# Fitting a minibinder around a phenylalanine

A phenylalanine on one of the target's helices was the landmark of this site, with a tyrosine two turns away and several basic residues nearby. The target was a putative polyketide cyclase / dehydrase and lipid transferase from Phascolarctobacterium, possibly a single domain of it, and the binder was a helical protein of 70 residues. All structures and binding effects described here came from computation, not from experiment.

Target sequence: MITSQIQATLPYNIKTVWQAVTDIKNYHWRSDLSHTEVLNKYQFTEYAKNGMSTHFTTTVFQPYSCWEFTLENSSISGRWRGIFVEQGTSTLVNFTEEITSKKFYLKPILKFYLRRQQKLFIKDLQTYLQKKETKCKS

Starting binder: NDELDEDDQIFEALRILVSGRPTAADKRRFEELAKRQGVPIPPAEVEMYVELGQNPRIRRELLRFAAPPN

Predicted starting complex, target first:
Amino acid sequence: MITSQIQATLPYNIKTVWQAVTDIKNYHWRSDLSHTEVLNKYQFTEYAKNGMSTHFTTTVFQPYSCWEFTLENSSISGRWRGIFVEQGTSTLVNFTEEITSKKFYLKPILKFYLRRQQKLFIKDLQTYLQKKETKCKS
Amino acid sequence: NDELDEDDQIFEALRILVSGRPTAADKRRFEELAKRQGVPIPPAEVEMYVELGQNPRIRRELLRFAAPPN
């Protein structure tokens, strides 16, 4: 099991950040996804541009505070936890992944992969929220 | 600098290991990049990737992980 964590302070209020992260159907700001499919209240699938499909099951959903889900695809399984903390007009996010490889040969590169994907998620989120703010002010 | 960002450099180096006939320099570069990022990969595991690259199914999976996200 490999654990990877990313922390960032986003200059947006917690409702804005929470809504962006949890709006599964609005996947277009995610540069690594081709589309998403919402199966029900607790389950969704992400289809990555690299051809991987990953299945997610929500286990904790506490609006403006915590979202946890399990994840599984042909290569890996694990858990994701998002913690959101209001800091004045900003939001602190702490996203943690605990991932087990289904293949022994993926283990040496898994930490690098998770770091890259976490950085990409935060970059895409920041870019999206910046564009959303500019549109609202115009 | 016209080089790939550090996270992308290690996956480009992995692609070289599994997609062809890597040179000794190619293997050292992958090893060095992993060490610089604080997750050293022993020489035996570097050789493992070279050997695994000869299996089309494993190569395809590794290339999927290595692919740039955009």

At the outset, the binder's first two helices surrounded that landmark, the target's Phe112. Its third and fourth helices met the target's Tyr105, and its tail ran past the target's Arg116. Every substitution was made in the binder, and each variant was compared with the current lead, initially the starting design.

## 1. Positions 7, 41 and 69

We began with Asp7 to Glu, Ile41 to Leu and Pro69 to Asp, which were predicted to leave binding about the same. In helix 1, the longer Glu7 kept the salt bridge to the target's Lys119 and reached Phe112 and Arg115. In the tail, Asp69 paired with the target's Arg116. But loop residue Leu41 only grazed the target's Pro108, and the binder's Arg15 came close to the like-charged Arg116, perhaps cancelling those gains. The lead was unchanged.

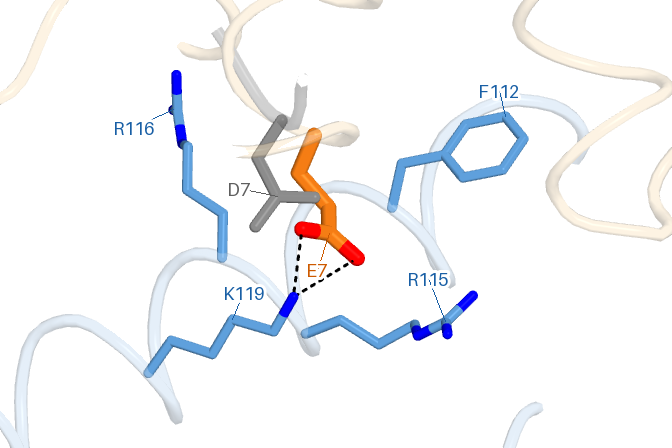
Asp7 to Glu, with the old side chain gray, the new one orange, and the target's Phe112, Arg115, Arg116 and Lys119 blue. In every panel, a dashed line is a polar contact in that particular model; the description keeps to bonds found in a majority of the models.

## 2. Positions 34, 52 and 67

Ala34 to Asn, Leu52 to Ile and Ala67 to Trp were predicted to impair binding severely, and were not kept. The whole pose shifted. Polar Asn34, in helix 2, lost the target's Phe112, and bulky Trp67 lost the tail's backbone hydrogen bond to Arg116. Ile52, in helix 3, still lay against the target's Tyr105, making the other two the likelier culprits.

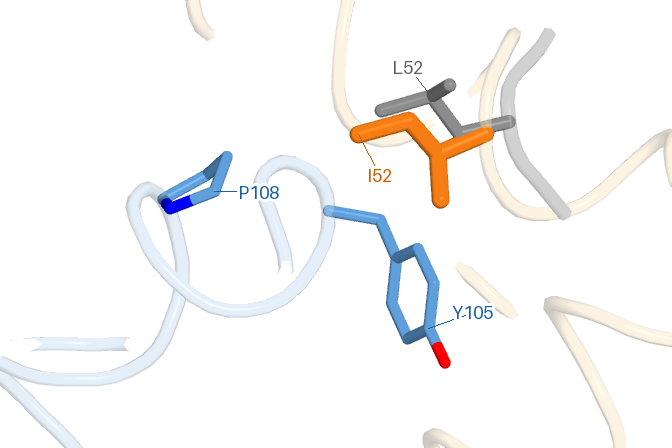
Leu52 to Ile beside the target's Tyr105 and Pro108, with the old binder laid onto the new pose.

## 3. Positions 11, 62 and 67

Next came Phe11 to Leu, Leu62 to Gln and Ala67 to Leu, a variant predicted to impair binding and set aside. Leu11, in helix 1, held the target's Phe112 and Arg116 but lost Tyr113, while Leu67 kept its backbone bond. Gln62, in helix 4, hydrogen-bonded to the backbone of the target's Tyr105 as the binder's Tyr49 lost its own bond there. Disturbing that region may have been the cost.

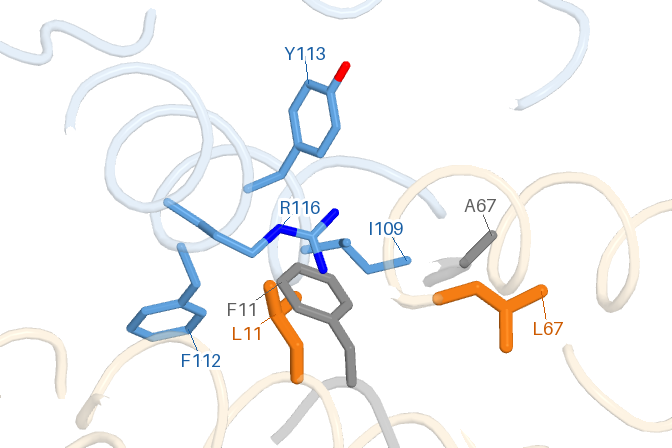
Phe11 to Leu and Ala67 to Leu near the target's Ile109, Phe112, Tyr113 and Arg116.

## 4. Positions 14, 39 and 52

With Leu14 to Phe, Val39 to Thr and Leu52 to Gln, predicted binding hardly moved, and the lead stayed. Phe14, in helix 1, still covered the target's Ile109. Loop residue Thr39, shaped like valine but bearing a hydroxyl, kept the target's Phe112 and added a hydrogen bond to Arg115. Gln52 lay along the target's Phe104 and Tyr105. Each had preserved the old packing, which probably explained the tolerance.

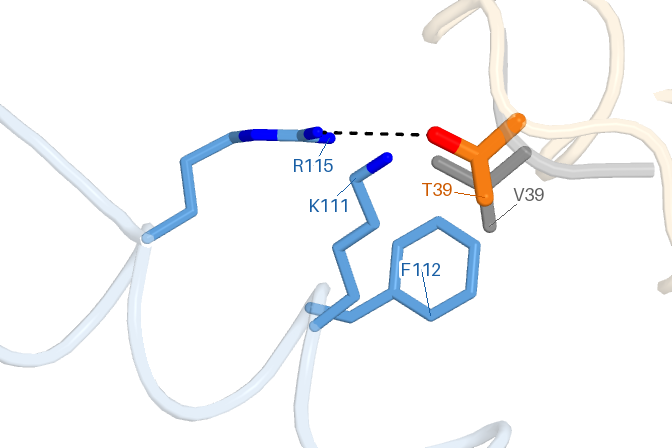
Val39 to Thr with the target's Lys111, Phe112 and Arg115.

## 5. Positions 37, 61 and 65

Gln37 to Glu, Glu61 to Met and Phe65 to Ala were predicted to impair binding sharply, and were dropped. Look at helix 4. The Phe65 ring had nestled among the target's Met52, Ser75, Leu106 and Tyr113, and alanine kept only a backbone bond. Met61 could not reproduce glutamate's salt bridge to the target's Lys103 or its hydrogen bonds to Ser75 and Tyr105. These losses apparently outweighed a new salt bridge from Glu37, in helix 2, to the target's Arg115.

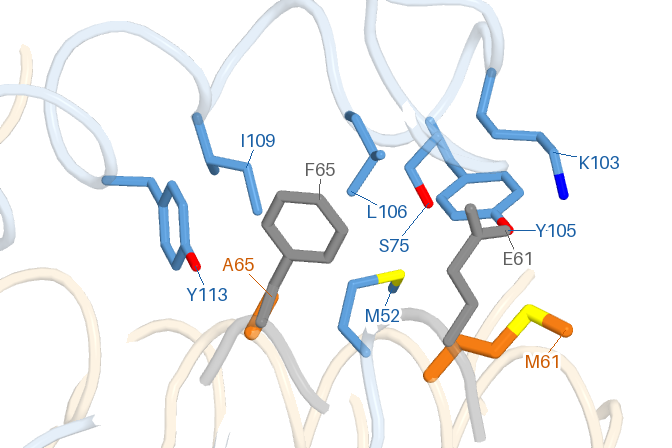
Phe65 to Ala and Glu61 to Met among the target's Met52, Ser75, Lys103, Tyr105, Leu106 and Tyr113.

## 6. Positions 8, 41 and 64

The variant carrying Asp8 to Glu, Ile41 to Val and Arg64 to Ser was predicted to impair binding, so the lead stood. Glu8, in helix 1, gained a salt bridge to the target's Arg116. However, Val41 scarcely reached the target's Pro108, and Ser64, in helix 4, lost the target's Met52 and a hydrogen bond to the backbone of Asn50. Shortening those side chains probably cost more than the charge pair returned.

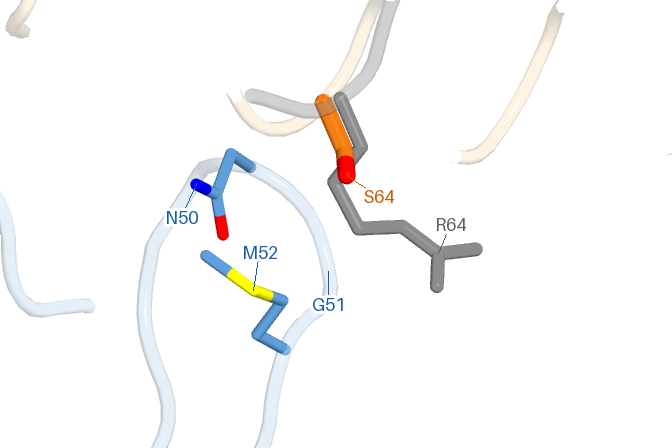
Arg64 to Ser beside the target's Asn50, Gly51 and Met52.

## 7. Positions 37, 62 and 65

Gln37 to Val, Leu62 to Val and Phe65 to Arg were predicted to impair binding greatly, and were discarded. No reliable pose emerged, so there were no new contacts to read. A positive charge in place of the Phe65 ring, in a largely nonpolar pocket, was a plausible cause but an unproven one.

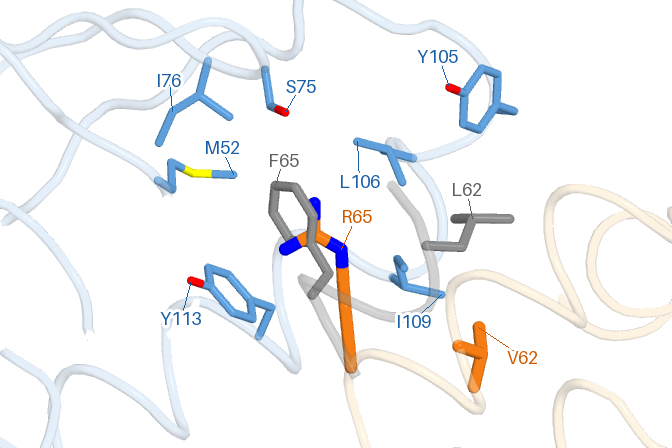
Phe65 to Arg and Leu62 to Val, with the target's Met52, Tyr105, Leu106, Ile109 and Tyr113.

## 8. Positions 37, 58 and 67

For Gln37 to Arg, Ile58 to Tyr and Ala67 to Arg, the prediction was essentially unchanged binding, and the lead remained. Arg37 kept its packing on the target's Phe112, though it brought positive charge near Arg115 and Lys119. Tyr58, in helix 4, took over isoleucine's contact with the target's Tyr105. Arg67 traded its bond to the target's Arg116 for one to the backbone of the target's Lys49.

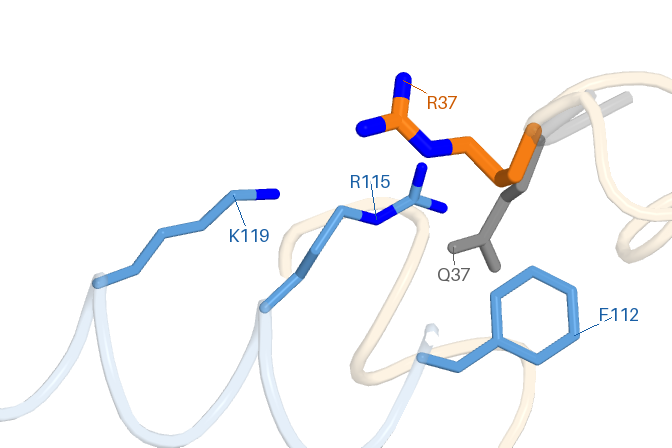
Gln37 to Arg near the target's Phe112, Arg115 and Lys119.

## 9. Positions 7, 34 and 64

Asp7 to Ala, Ala34 to Leu and Arg64 to Met were predicted to improve binding, and this variant became the current lead. Ala7 gave up the salt bridge to the target's Lys119 and settled against Phe112, where Leu34 now offered a larger nonpolar surface. Met64 lost a hydrogen bond but lay across the target's Asn50, Gly51 and Met52. Better hydrophobic packing was the likely reason, although no single substitution could be credited.

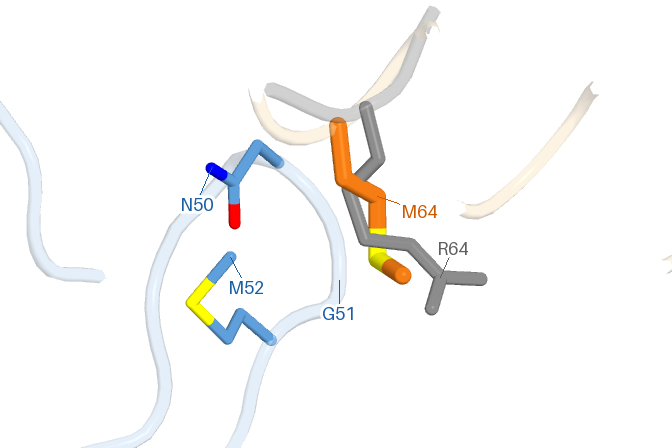
Arg64 to Met against the target's Asn50, Gly51 and Met52.

## 10. Positions 4, 37 and 66

Leu4 to Met, Gln37 to Leu and Ala66 to Phe were predicted to impair binding heavily, and none was retained. Met4, near the binder's N-terminus, lost the target's Arg116, and Leu37 lost Phe112. In the tail, Phe66 reached the target's Ile109, but the binder's Leu34 left Phe112 and its Val39 and Ile41 left Pro108. The added ring may have pushed that side of the binder away.

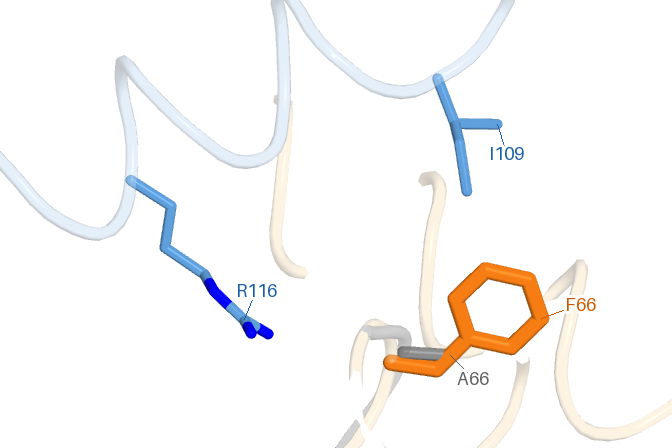
Ala66 to Phe with the target's Ile109 and Arg116.

## 11. Positions 11, 37 and 67

Phe11 to Leu, Gln37 to Glu and Ala67 to Pro were predicted to improve binding, and all three passed into the current lead. Leu11 lost the target's Ile109 but held Phe112, Tyr113 and Arg116. Glu37 kept Phe112 and added a backbone hydrogen bond with the target's Lys111. Pro67 rested against the target's Tyr113 and Arg116, possibly stiffening the tail, while the binder's Phe65 also reached Leu110. Notice that Leu11 and Glu37 had each appeared in a rejected variant: a group's outcome was no verdict on each member.

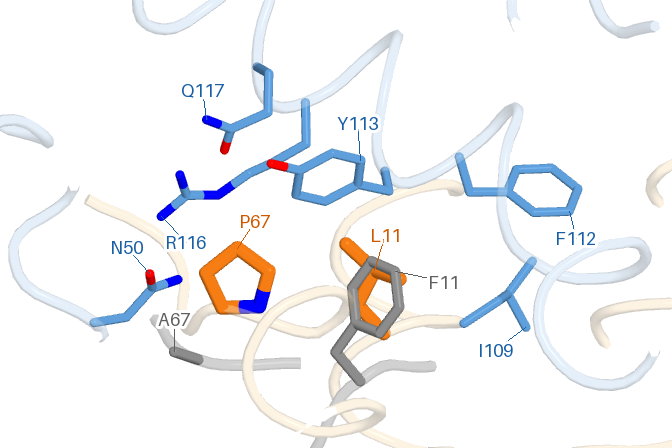
Phe11 to Leu and Ala67 to Pro near the target's Ile109, Phe112, Tyr113 and Arg116.

## 12. Positions 10, 30 and 48

Ile10 to Val, Phe30 to Lys and Met48 to Leu were predicted to impair binding substantially, and the lead stayed. Val10, in helix 1, still touched the target's Phe112. But Lys30, in helix 2, lost the target's Ile109, and Leu48, in helix 3, lost Phe104. The binder's Leu34 and Glu37 also left Phe112, suggesting that a charge in place of the Phe30 ring had unsettled helix 2.

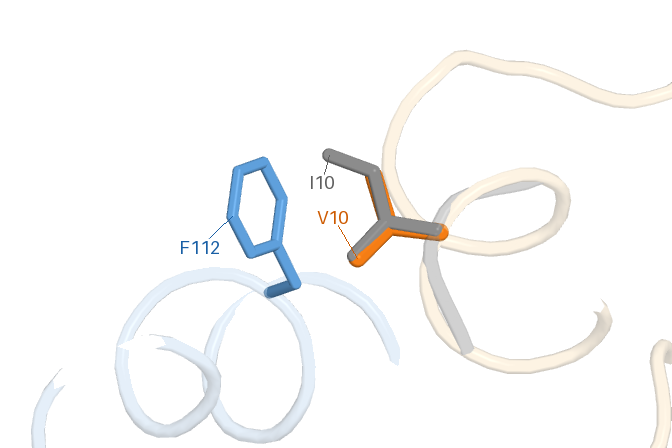
Ile10 to Val beside the target's Phe112.

## 13. Positions 39, 61 and 69

Val39 to Asn, Glu61 to Asp and Pro69 to Arg were predicted to impair binding, and were left behind. Asp61 preserved glutamate's polar links. Asn39 exchanged packing on the target's Pro108 for a hydrogen bond to its backbone, Arg69 found no lasting partner, and the binder's Glu37 lost its bond with Lys111. These modest changes did not single out a cause.

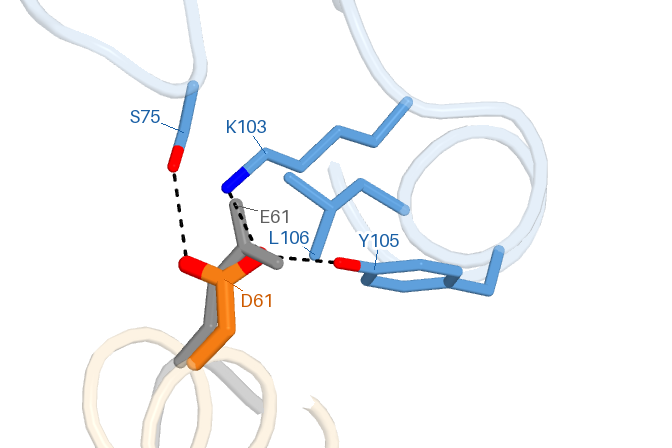
Glu61 to Asp with the target's Ser75, Lys103, Tyr105 and Leu106.

## 14. Positions 61, 64 and 65

Glu61 to Tyr, Met64 to Val and Phe65 to Val, all in helix 4, were predicted to impair binding severely and were rejected. Tyr61 touched the target's Met52 and Lys103 but lost the salt bridge and hydrogen bonds. Val64 no longer reached the target's Gly51, and Val65 retained only Tyr113 from the ring's pocket. Being hydrophobic seemed insufficient there without the size to fill it.

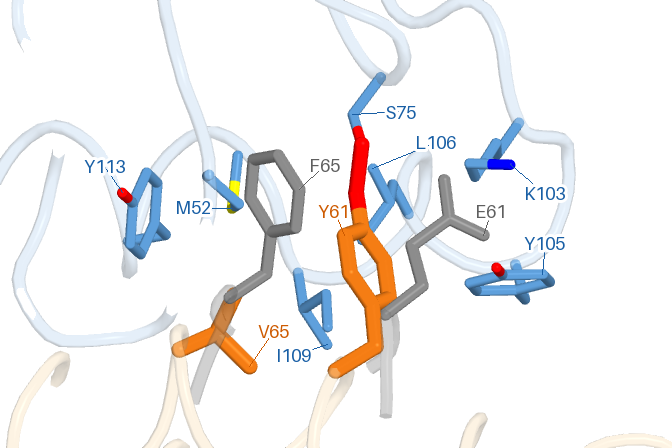
Phe65 to Val and Glu61 to Tyr among the target's Met52, Ser75, Lys103, Tyr105, Leu106 and Tyr113.

## 15. Positions 10, 14 and 62

The combination of Ile10 to Ser, Leu14 to Ala and Leu62 to Tyr was predicted to impair binding greatly, and was not carried forward. Tyr62 added contacts with the target's Leu106 and Ile109 and a hydrogen bond to the Tyr105 backbone. Yet Ala14 hardly reached Ile109, and although Ser10 still met the target's Phe112, the binder's Ala7 and Leu11 lost it. Thinning the nonpolar face of helix 1 probably loosened its hold.

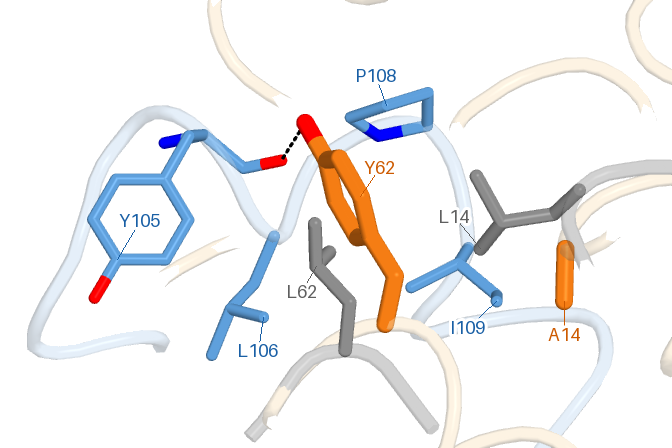
Leu62 to Tyr and Leu14 to Ala with the target's Tyr105, Leu106, Pro108 and Ile109.

## 16. Positions 49, 69 and 70

Tyr49 to Phe, Pro69 to Trp and Asn70 to Asp were predicted to impair binding sharply, leaving the lead in place. Without its hydroxyl, Phe49 in helix 3 still lay on the target's Tyr105 but could not hydrogen-bond to its backbone. Terminal Asp70 lost the target's Ser31 and Leu120. Trp69 spread over the target's Asn50, Tyr113 and Arg116, apparently without compensating.

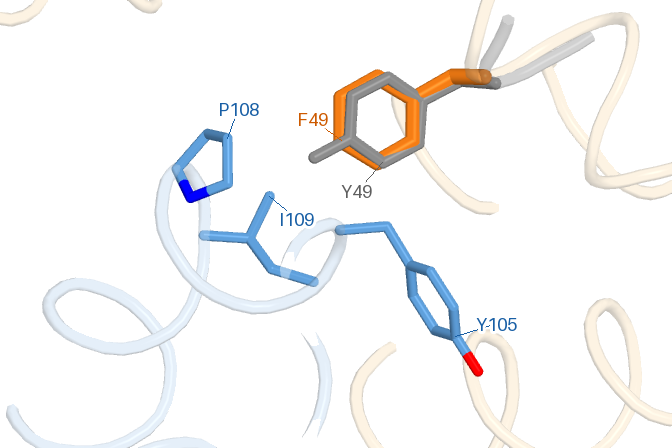
Tyr49 to Phe beside the target's Tyr105, Pro108 and Ile109.

## 17. Positions 31, 58 and 67

Glu31 to Lys, Ile58 to Leu and Pro67 to Ala were predicted to make little difference to binding, and the lead was retained. The binder's position 31, in helix 2, stayed clear of the target, and Leu58 only brushed the target's Tyr105. Ala67 lost proline's packing, but backbone hydrogen bonds from the binder's positions 65 to 67 to the target's Arg116 returned, perhaps making up for it.

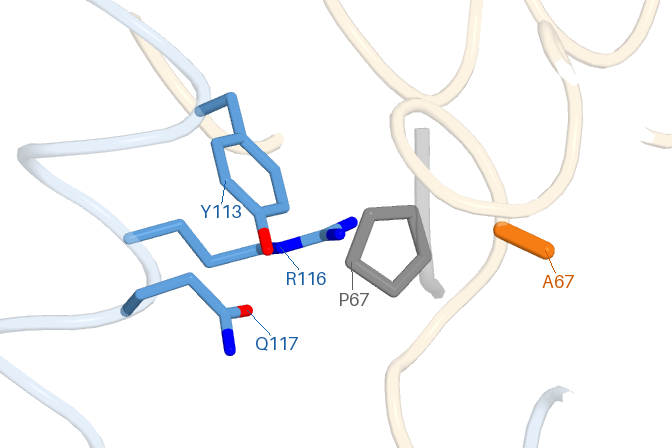
Pro67 to Ala near the target's Tyr113, Arg116 and Gln117.

## What the predictions favored

The best design was variant 11, which combined Asp7 to Ala, Phe11 to Leu, Ala34 to Leu, Gln37 to Glu, Arg64 to Met and Ala67 to Pro. It had a confidently modelled interface and was predicted to bind far better than the start.

Final binder: NDELDEADQILEALRILVSGRPTAADKRRFEELLKREGVPIPPAEVEMYVELGQNPRIRRELLMFAPPPN

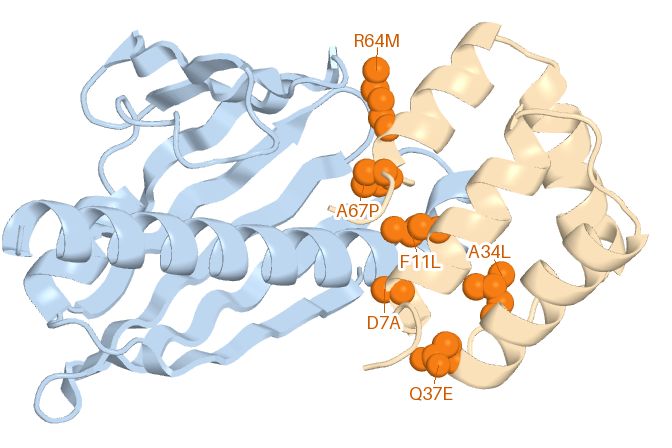
The final complex, with the target pale blue, the binder pale orange and side chains that differ from the start as orange spheres.

So what did this target want? Because substitutions came in groups, the answers remained inferences. Around the target's Phe112 and Ile109, the predictions favored a nonpolar surface from the binder's Ala7, Ile10, Leu11, Leu14, Phe30 and Leu34, edged by Glu37, with Val39 and Ile41 covering Pro108. At the target's Tyr105, they favored the hydroxyl of the binder's Tyr49 and a glutamate at 61 that also reached Ser75 and Lys103. They favored a long nonpolar side chain at binder position 64 and the Phe65 ring in the pocket lined by the target's Met52, Leu106 and Tyr113.

The tail fared best with alanine or proline at 67, beside the target's Arg116, while large aromatics at 66, 67 or 69 always accompanied large predicted losses. Extra salt bridges never rescued a variant that had given up packing. Above all, the predictions argued against shrinking the binder's Ile10 or Phe65, putting charge at 30 or 65, or removing the acid at 61.